User: How can a binder hold on to a largely helical surface where hydrophobic side chains lie among charged ones? Covering the former is useful, but burying the latter without a partner is costly. My target is a DUF4160 domain-containing protein from Cytophagaceae, and my binder is a nanobody.

Target: MPKLLIYRAVWIFTIFGTDIFENRKHVHIGRKGTEQLCKVWLEPDVEMAKSGELSLSEQREVLQITVLYREELIQQWEQFLSGQKVEIIKIN

Starting nanobody: EVQLVESGGRLVRTGGSLRLSCAASGLIFEYYPDSWFRQAPGKEREVVADILGPSGVTWHADFVKGRFTISRDNAKNTVYLQMNSLKPEDTAVYYCARLVKIGWIPIFHWGQGTQVTVSS

Expert: Comparing replacements shows which chemistry suits each part of the site. All structures and outcomes here are computed, with no experimental measurement behind them. Each round is built on, and judged against, the best design so far. Numbering is sequential along each chain and follows no antibody scheme.

User: What does p.Tyr31Lys/p.Asp50Gln do?

Expert: Predicted binding is reduced, so the starting design stays. Tyr31 in CDR1 only grazes target Val67, while Asp50 in CDR2 forms a salt bridge with target Arg60. Neutral glutamine cannot supply that charge pairing, a plausible cost, but the variant has no reliable pose and the two effects cannot be separated.

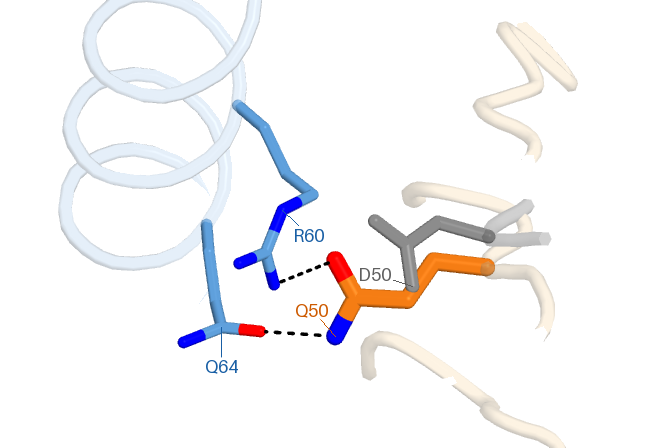
The p.Asp50Gln site near target Arg60 and Gln64, with the old side chain gray, the new one orange and target residues blue. These views use one predicted model apiece and draw its polar contacts as dashes; the text counts only contacts that most of the models share.

User: And p.Tyr31Arg/p.Pro106Leu?

Expert: This pair is predicted to bind far worse and is dropped. Pro106 in CDR3 rests against Tyr7 and Ile91 on the target's strands. Leucine removes proline's backbone restraint, and arginine puts charge near a hydrophobic patch. Either might matter, but the variant cannot be placed with confidence.

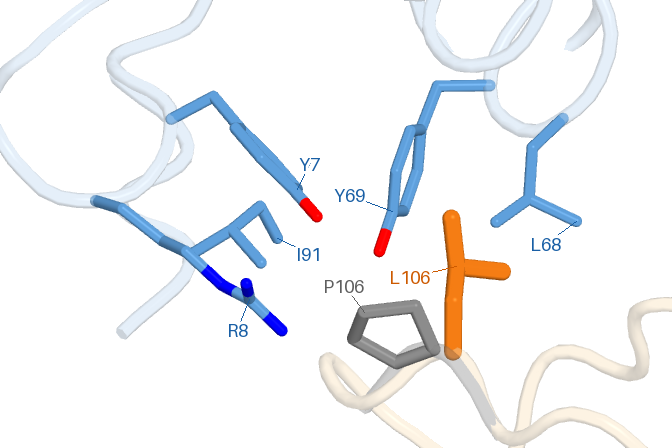
The p.Pro106Leu replacement, overlaid on the earlier pose, near target Tyr7, Tyr69 and Ile91.

User: What about p.Trp104Leu?

Expert: Predicted binding is improved, and Leu104 is carried forward. In CDR3, Trp104 contacts target Tyr69, Glu72, Ile89 and Ile91. Leucine retains the first two and the backbone hydrogen bond to Tyr69, while binder Leu52 loses its packing against target Val67. Lost contacts do not explain a gain, though the smaller side chain may fit more comfortably.

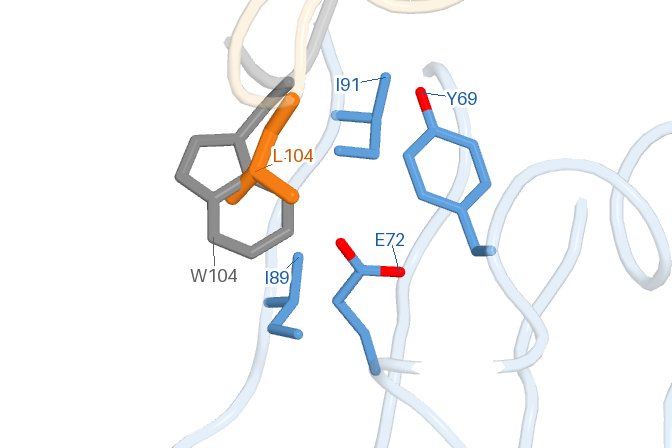
The p.Trp104Leu site with target Tyr69, Glu72, Ile89 and Ile91.

User: How does p.Pro54Leu fare?

Expert: Predicted binding is essentially unchanged, so proline stays. This CDR2 position goes from skimming target Asp45 to packing against it. A hydrocarbon offers little to a carboxylate, which may be why closer contact brings no benefit.

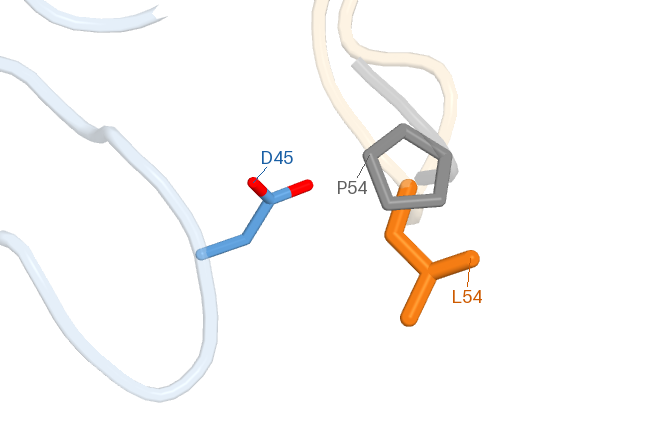
The p.Pro54Leu site beside target Asp45.

User: The next round is p.Val100Thr/p.Pro106Leu. What happens?

Expert: It is computed to be unfavorable, and neither is kept. Position 100 in CDR3 brushes target Leu68 either way. Leu106 keeps proline's partners and adds target Tyr69, and binder Gly103 gains a backbone hydrogen bond to that tyrosine. However, binder Leu104 loses its bond and packing there, and binder Lys101 loses its bond to the backbone of target Leu68. The loop seems to trade better contacts for poorer ones.

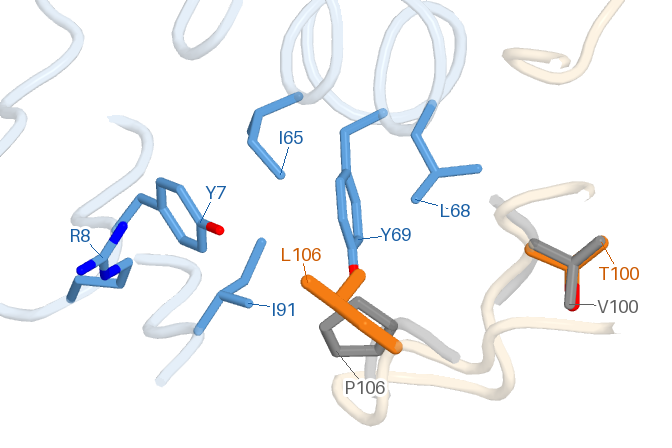
The p.Val100Thr/p.Pro106Leu sites with target Tyr7, Leu68, Tyr69 and Ile91.

User: What follows from p.Lys101Leu/p.Leu104Pro?

Expert: It is predicted to be severely damaging and is discarded. Lys101 lies against target Leu68 and Tyr69, bonds to the former's backbone and forms a salt bridge with target Glu72. No dependable pose emerges, but leucine cannot make lysine's polar side-chain interactions, and proline could disturb the backbone bond from position 104.

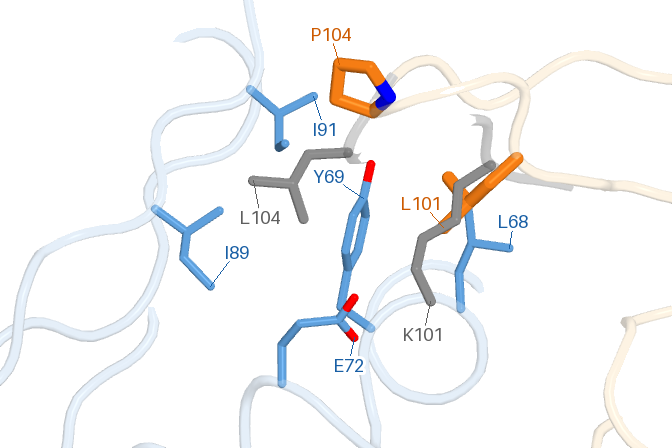
The p.Lys101Leu/p.Leu104Pro sites with target Leu68, Tyr69 and Glu72.

User: And p.Glu30Arg/p.Gly53Phe?

Expert: This variant is predicted to bind better and becomes the best design so far. Glu30 in CDR1 has no stable partner, whereas Arg30 forms a salt bridge with target Glu71. Neighboring Tyr31 now packs against target Val67 and Arg70 and hydrogen-bonds to the latter. Phe53 in CDR2, like glycine, hardly reaches target Val67. The contacts point to the charge reversal, although neither replacement is tested alone.

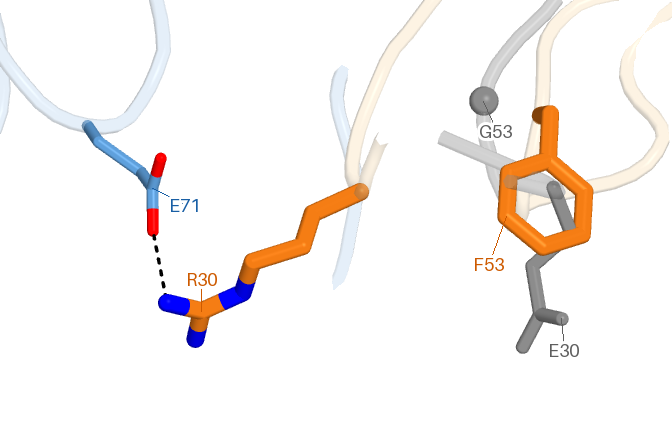
The p.Glu30Arg/p.Gly53Phe sites with target Glu71, the old binder overlaid on the new pose.

User: What does p.Tyr31Asn/p.Tyr32Gly do?

Expert: Predicted binding is reduced, so both tyrosines stay. Tyr31 spans target Val67, Arg70 and Glu71, but Asn31 merely brushes target Leu68. Position 32 remains marginal. Binder Arg30 loses its salt bridge and Pro33 its contact with target Val67, despite added packing by binder Leu52 and Pro106. Removing both rings may loosen CDR1.

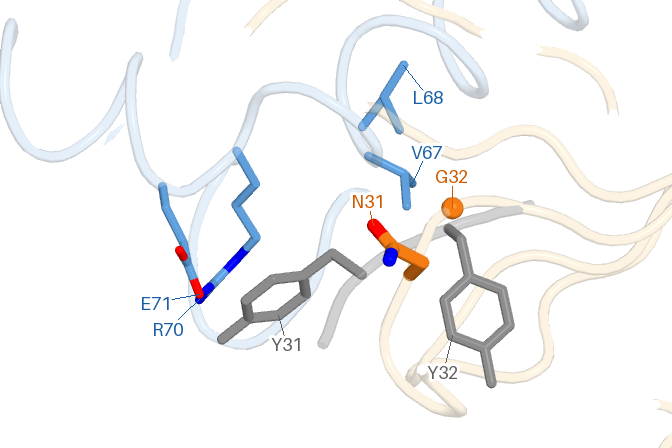
The p.Tyr31Asn/p.Tyr32Gly sites with target Val67, Leu68, Arg70 and Glu71.

User: How about p.Pro33Val/p.Lys101Asn?

Expert: The pair is predicted to bind worse and is left behind. Pro33 covers target Gln64 and Val67, while valine covers only Gln64. Asn101 preserves lysine's packing and backbone bond, but its link to target Glu72 becomes a hydrogen bond without charge pairing. Either loss could contribute.

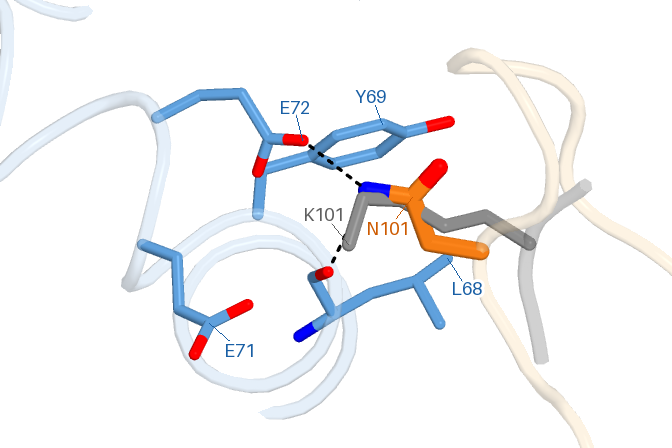
The p.Lys101Asn site with target Leu68, Tyr69 and Glu72.

User: What about p.Tyr31Asn alone?

Expert: It is computed to be unfavorable, so Tyr31 remains. Asparagine makes only glancing contact with the target helix and lacks the hydrogen bond to target Arg70. Because this round isolates position 31, it suggests that a small polar group cannot match tyrosine's reach and broad ring.

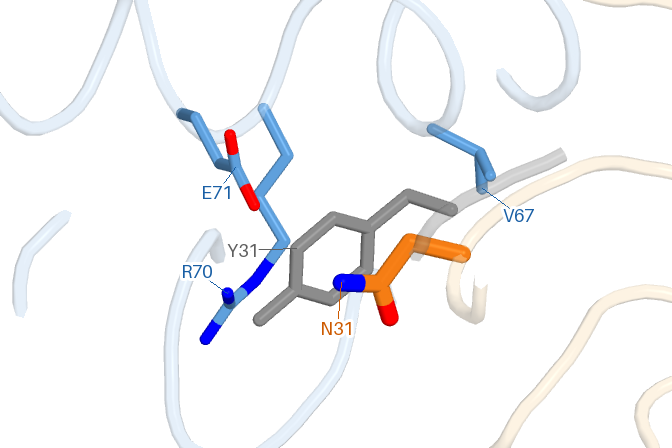
The p.Tyr31Asn site with target Val67, Arg70 and Glu71.

User: What comes of p.Ile105Met/p.Phe108Tyr?

Expert: It is predicted to be advantageous, and both CDR3 replacements are carried forward. Position 105 only grazes target Tyr69 before and after. Phe108 has no consistent contact, while Tyr108 just reaches target Arg60 and Gln64. A hydroxyl may suit those polar neighbors, but such faint contacts neither explain the gain nor assign it to one replacement.

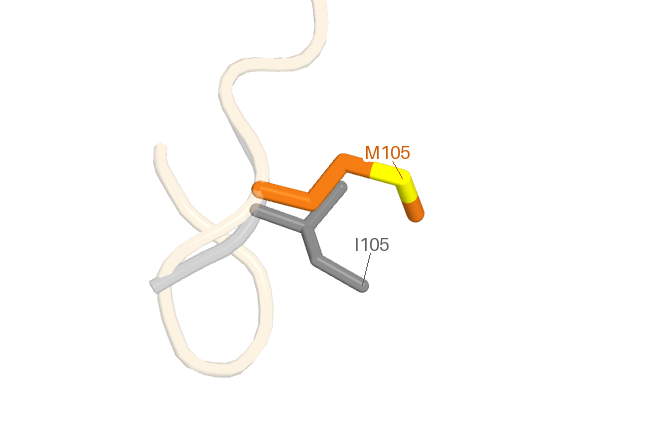
The p.Ile105Met site, with no target residue close enough to draw.

User: And p.Tyr32Val/p.Tyr108Asp?

Expert: Predicted binding is greatly reduced, and the pair is dropped. Both tyrosines are peripheral, Tyr32 near target Val67 and Tyr108 near target Arg60 and Gln64. Aspartate might seem a natural partner for that arginine, yet the variant has no trustworthy pose. The rings may help support the binder's own loops.

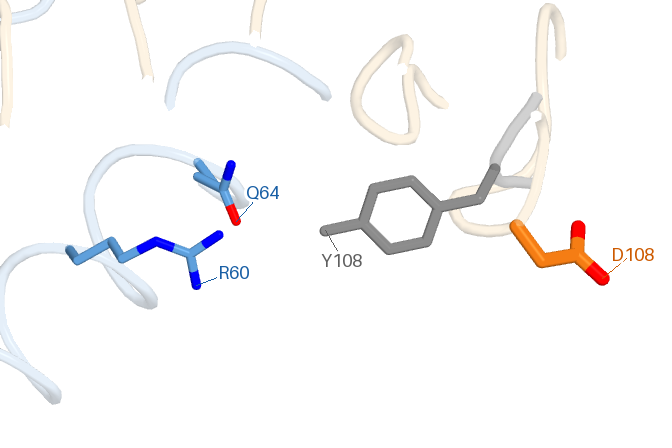
The p.Tyr108Asp replacement, overlaid on the earlier pose, near target Arg60 and Gln64.

User: How does p.Tyr32Phe/p.Ser35Phe compare?

Expert: It is predicted to bind far worse and is not kept. Position 32 still skims target Val67. Ser35 in CDR1 hydrogen-bonds to target Gln64, whereas Phe35 only presses against it, and binder Pro33 loses target Val67. A bulky ring in a small polar site is the likelier cause, though it is not isolated.

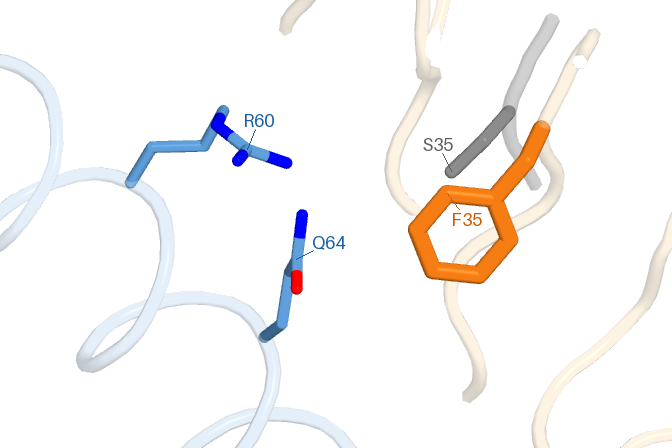
The p.Ser35Phe site with target Arg60 and Gln64.

User: What about p.Leu104Phe/p.Pro106Phe?

Expert: This is computed to be strongly unfavorable, so leucine and proline stay. Leu104 sits against target Tyr69 and Glu72, and Pro106 against target Tyr7 and Ile91. Two aromatic rings may crowd this region or reshape CDR3, but the pose is too uncertain to show new contacts.

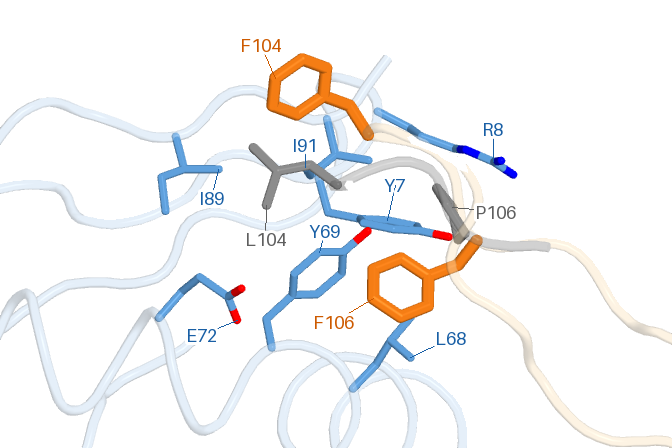
The p.Leu104Phe/p.Pro106Phe replacements, overlaid on the earlier pose, near target Tyr7, Tyr69, Glu72 and Ile91.

User: What does p.Val57Asn/p.Val100Trp do?

Expert: It is predicted to be damaging, and both valines remain. Position 57 in CDR2 shifts its light contact from target Val46 to Leu63, while Trp100, despite its size, still only brushes target Leu68. Binder Tyr31 loses packing against target Val67 and Glu71, so the cost may be indirect.

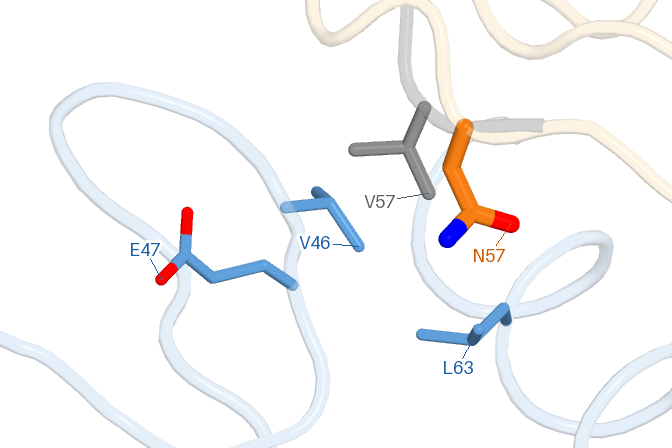
The p.Val57Asn site with target Val46, Glu47 and Leu63.

User: And p.Ser55Ile?

Expert: Predicted binding is sharply reduced, so Ser55 stays in CDR2. Both side chains lie against Asp45 in a target loop, but isoleucine may shield that carboxylate from water without offering a polar group. Target Val67 also loses binder Pro33 and gains binder Leu52, suggesting a shift in seating.

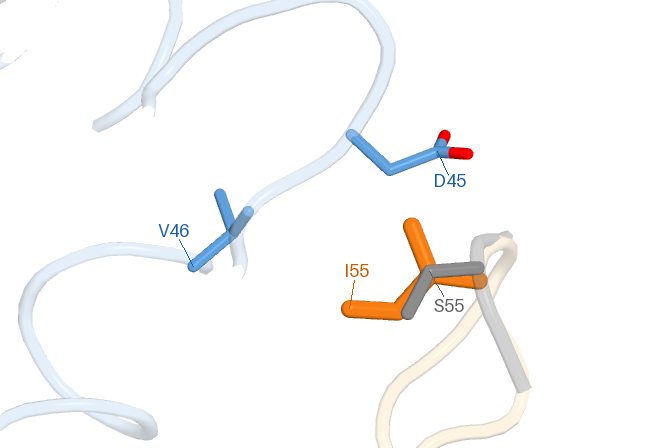
The p.Ser55Ile site with target Asp45 and Val46.

User: What happens with p.Val100Thr alone?

Expert: It is predicted to be tolerated, with no clear gain, so valine stays. These similarly shaped side chains both make slight contact with target Leu68. This suggests that p.Pro106Leu causes the loss when the two are paired, although the surrounding design now differs.

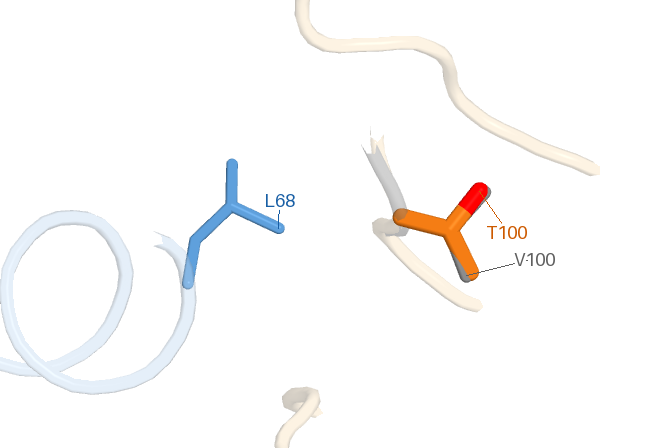
The p.Val100Thr site beside target Leu68.

User: How does p.Arg30Thr/p.Asp50Asn fare?

Expert: It is predicted to bind far worse and is discarded. Thr30 loses contact with target Glu71. Asn50 still packs against target Arg60 and hydrogen-bonds to target Gln64, but forms no salt bridge. Binder Tyr31, Pro33 and framework Val47 also lose packing. Removing two charge pairs together probably unsettles the wider interface.

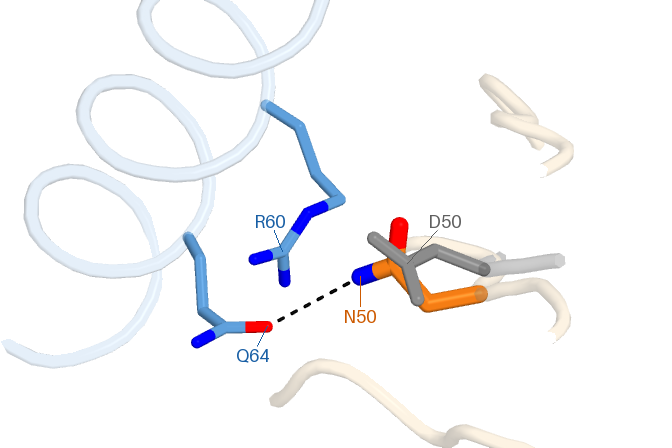
The p.Asp50Asn site with target Arg60 and Gln64.

User: Which design ranks highest overall?

Expert: The one carrying p.Glu30Arg/p.Gly53Phe/p.Trp104Leu/p.Ile105Met/p.Phe108Tyr. It is predicted to bind far better than the start, and its interface is modelled with confidence.

Its sequence: EVQLVESGGRLVRTGGSLRLSCAASGLIFRYYPDSWFRQAPGKEREVVADILFPSGVTWHADFVKGRFTISRDNAKNTVYLQMNSLKPEDTAVYYCARLVKIGLMPIYHWGQGTQVTVSS

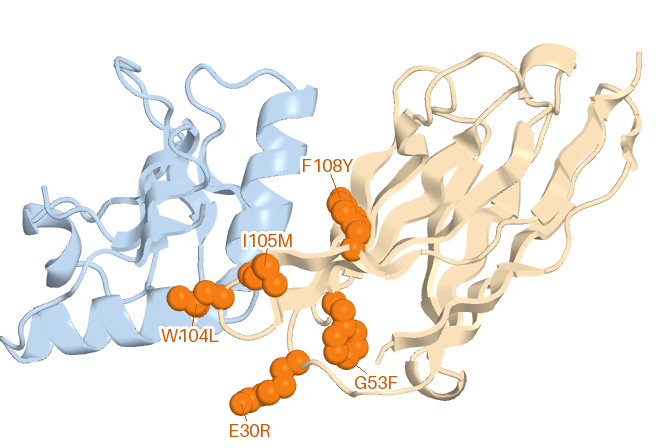
The whole final complex, with the target pale blue, the binder pale orange and side chains that differ from the start as orange spheres.

User: So what does this target want from a binder?

Expert: The predictions favor complementary charges around close packing. Binder Arg30, Asp50 and Lys101 pair with target Glu71, Arg60 and Glu72, respectively. Between them, the binder's aromatic Tyr31, compact Pro33 and aliphatic Leu99 cover target Val67 and Leu68, while binder Val47 and Trp59 lie against target Arg60. In CDR3, leucine is preferred over tryptophan at 104, with its backbone bonded to target Tyr69, and proline suits 106. Small polar serines suit binder positions 35 and 55, facing target Gln64 and Asp45.

The predictions argue against neutralizing the salt bridges, stripping the rings from positions 31, 32 and 108, or placing bulky hydrophobic groups at 35, 55 and 106. Single replacements support the preferences at 31, 55 and 104, while the others rest on paired changes or modelled contacts and are less certain.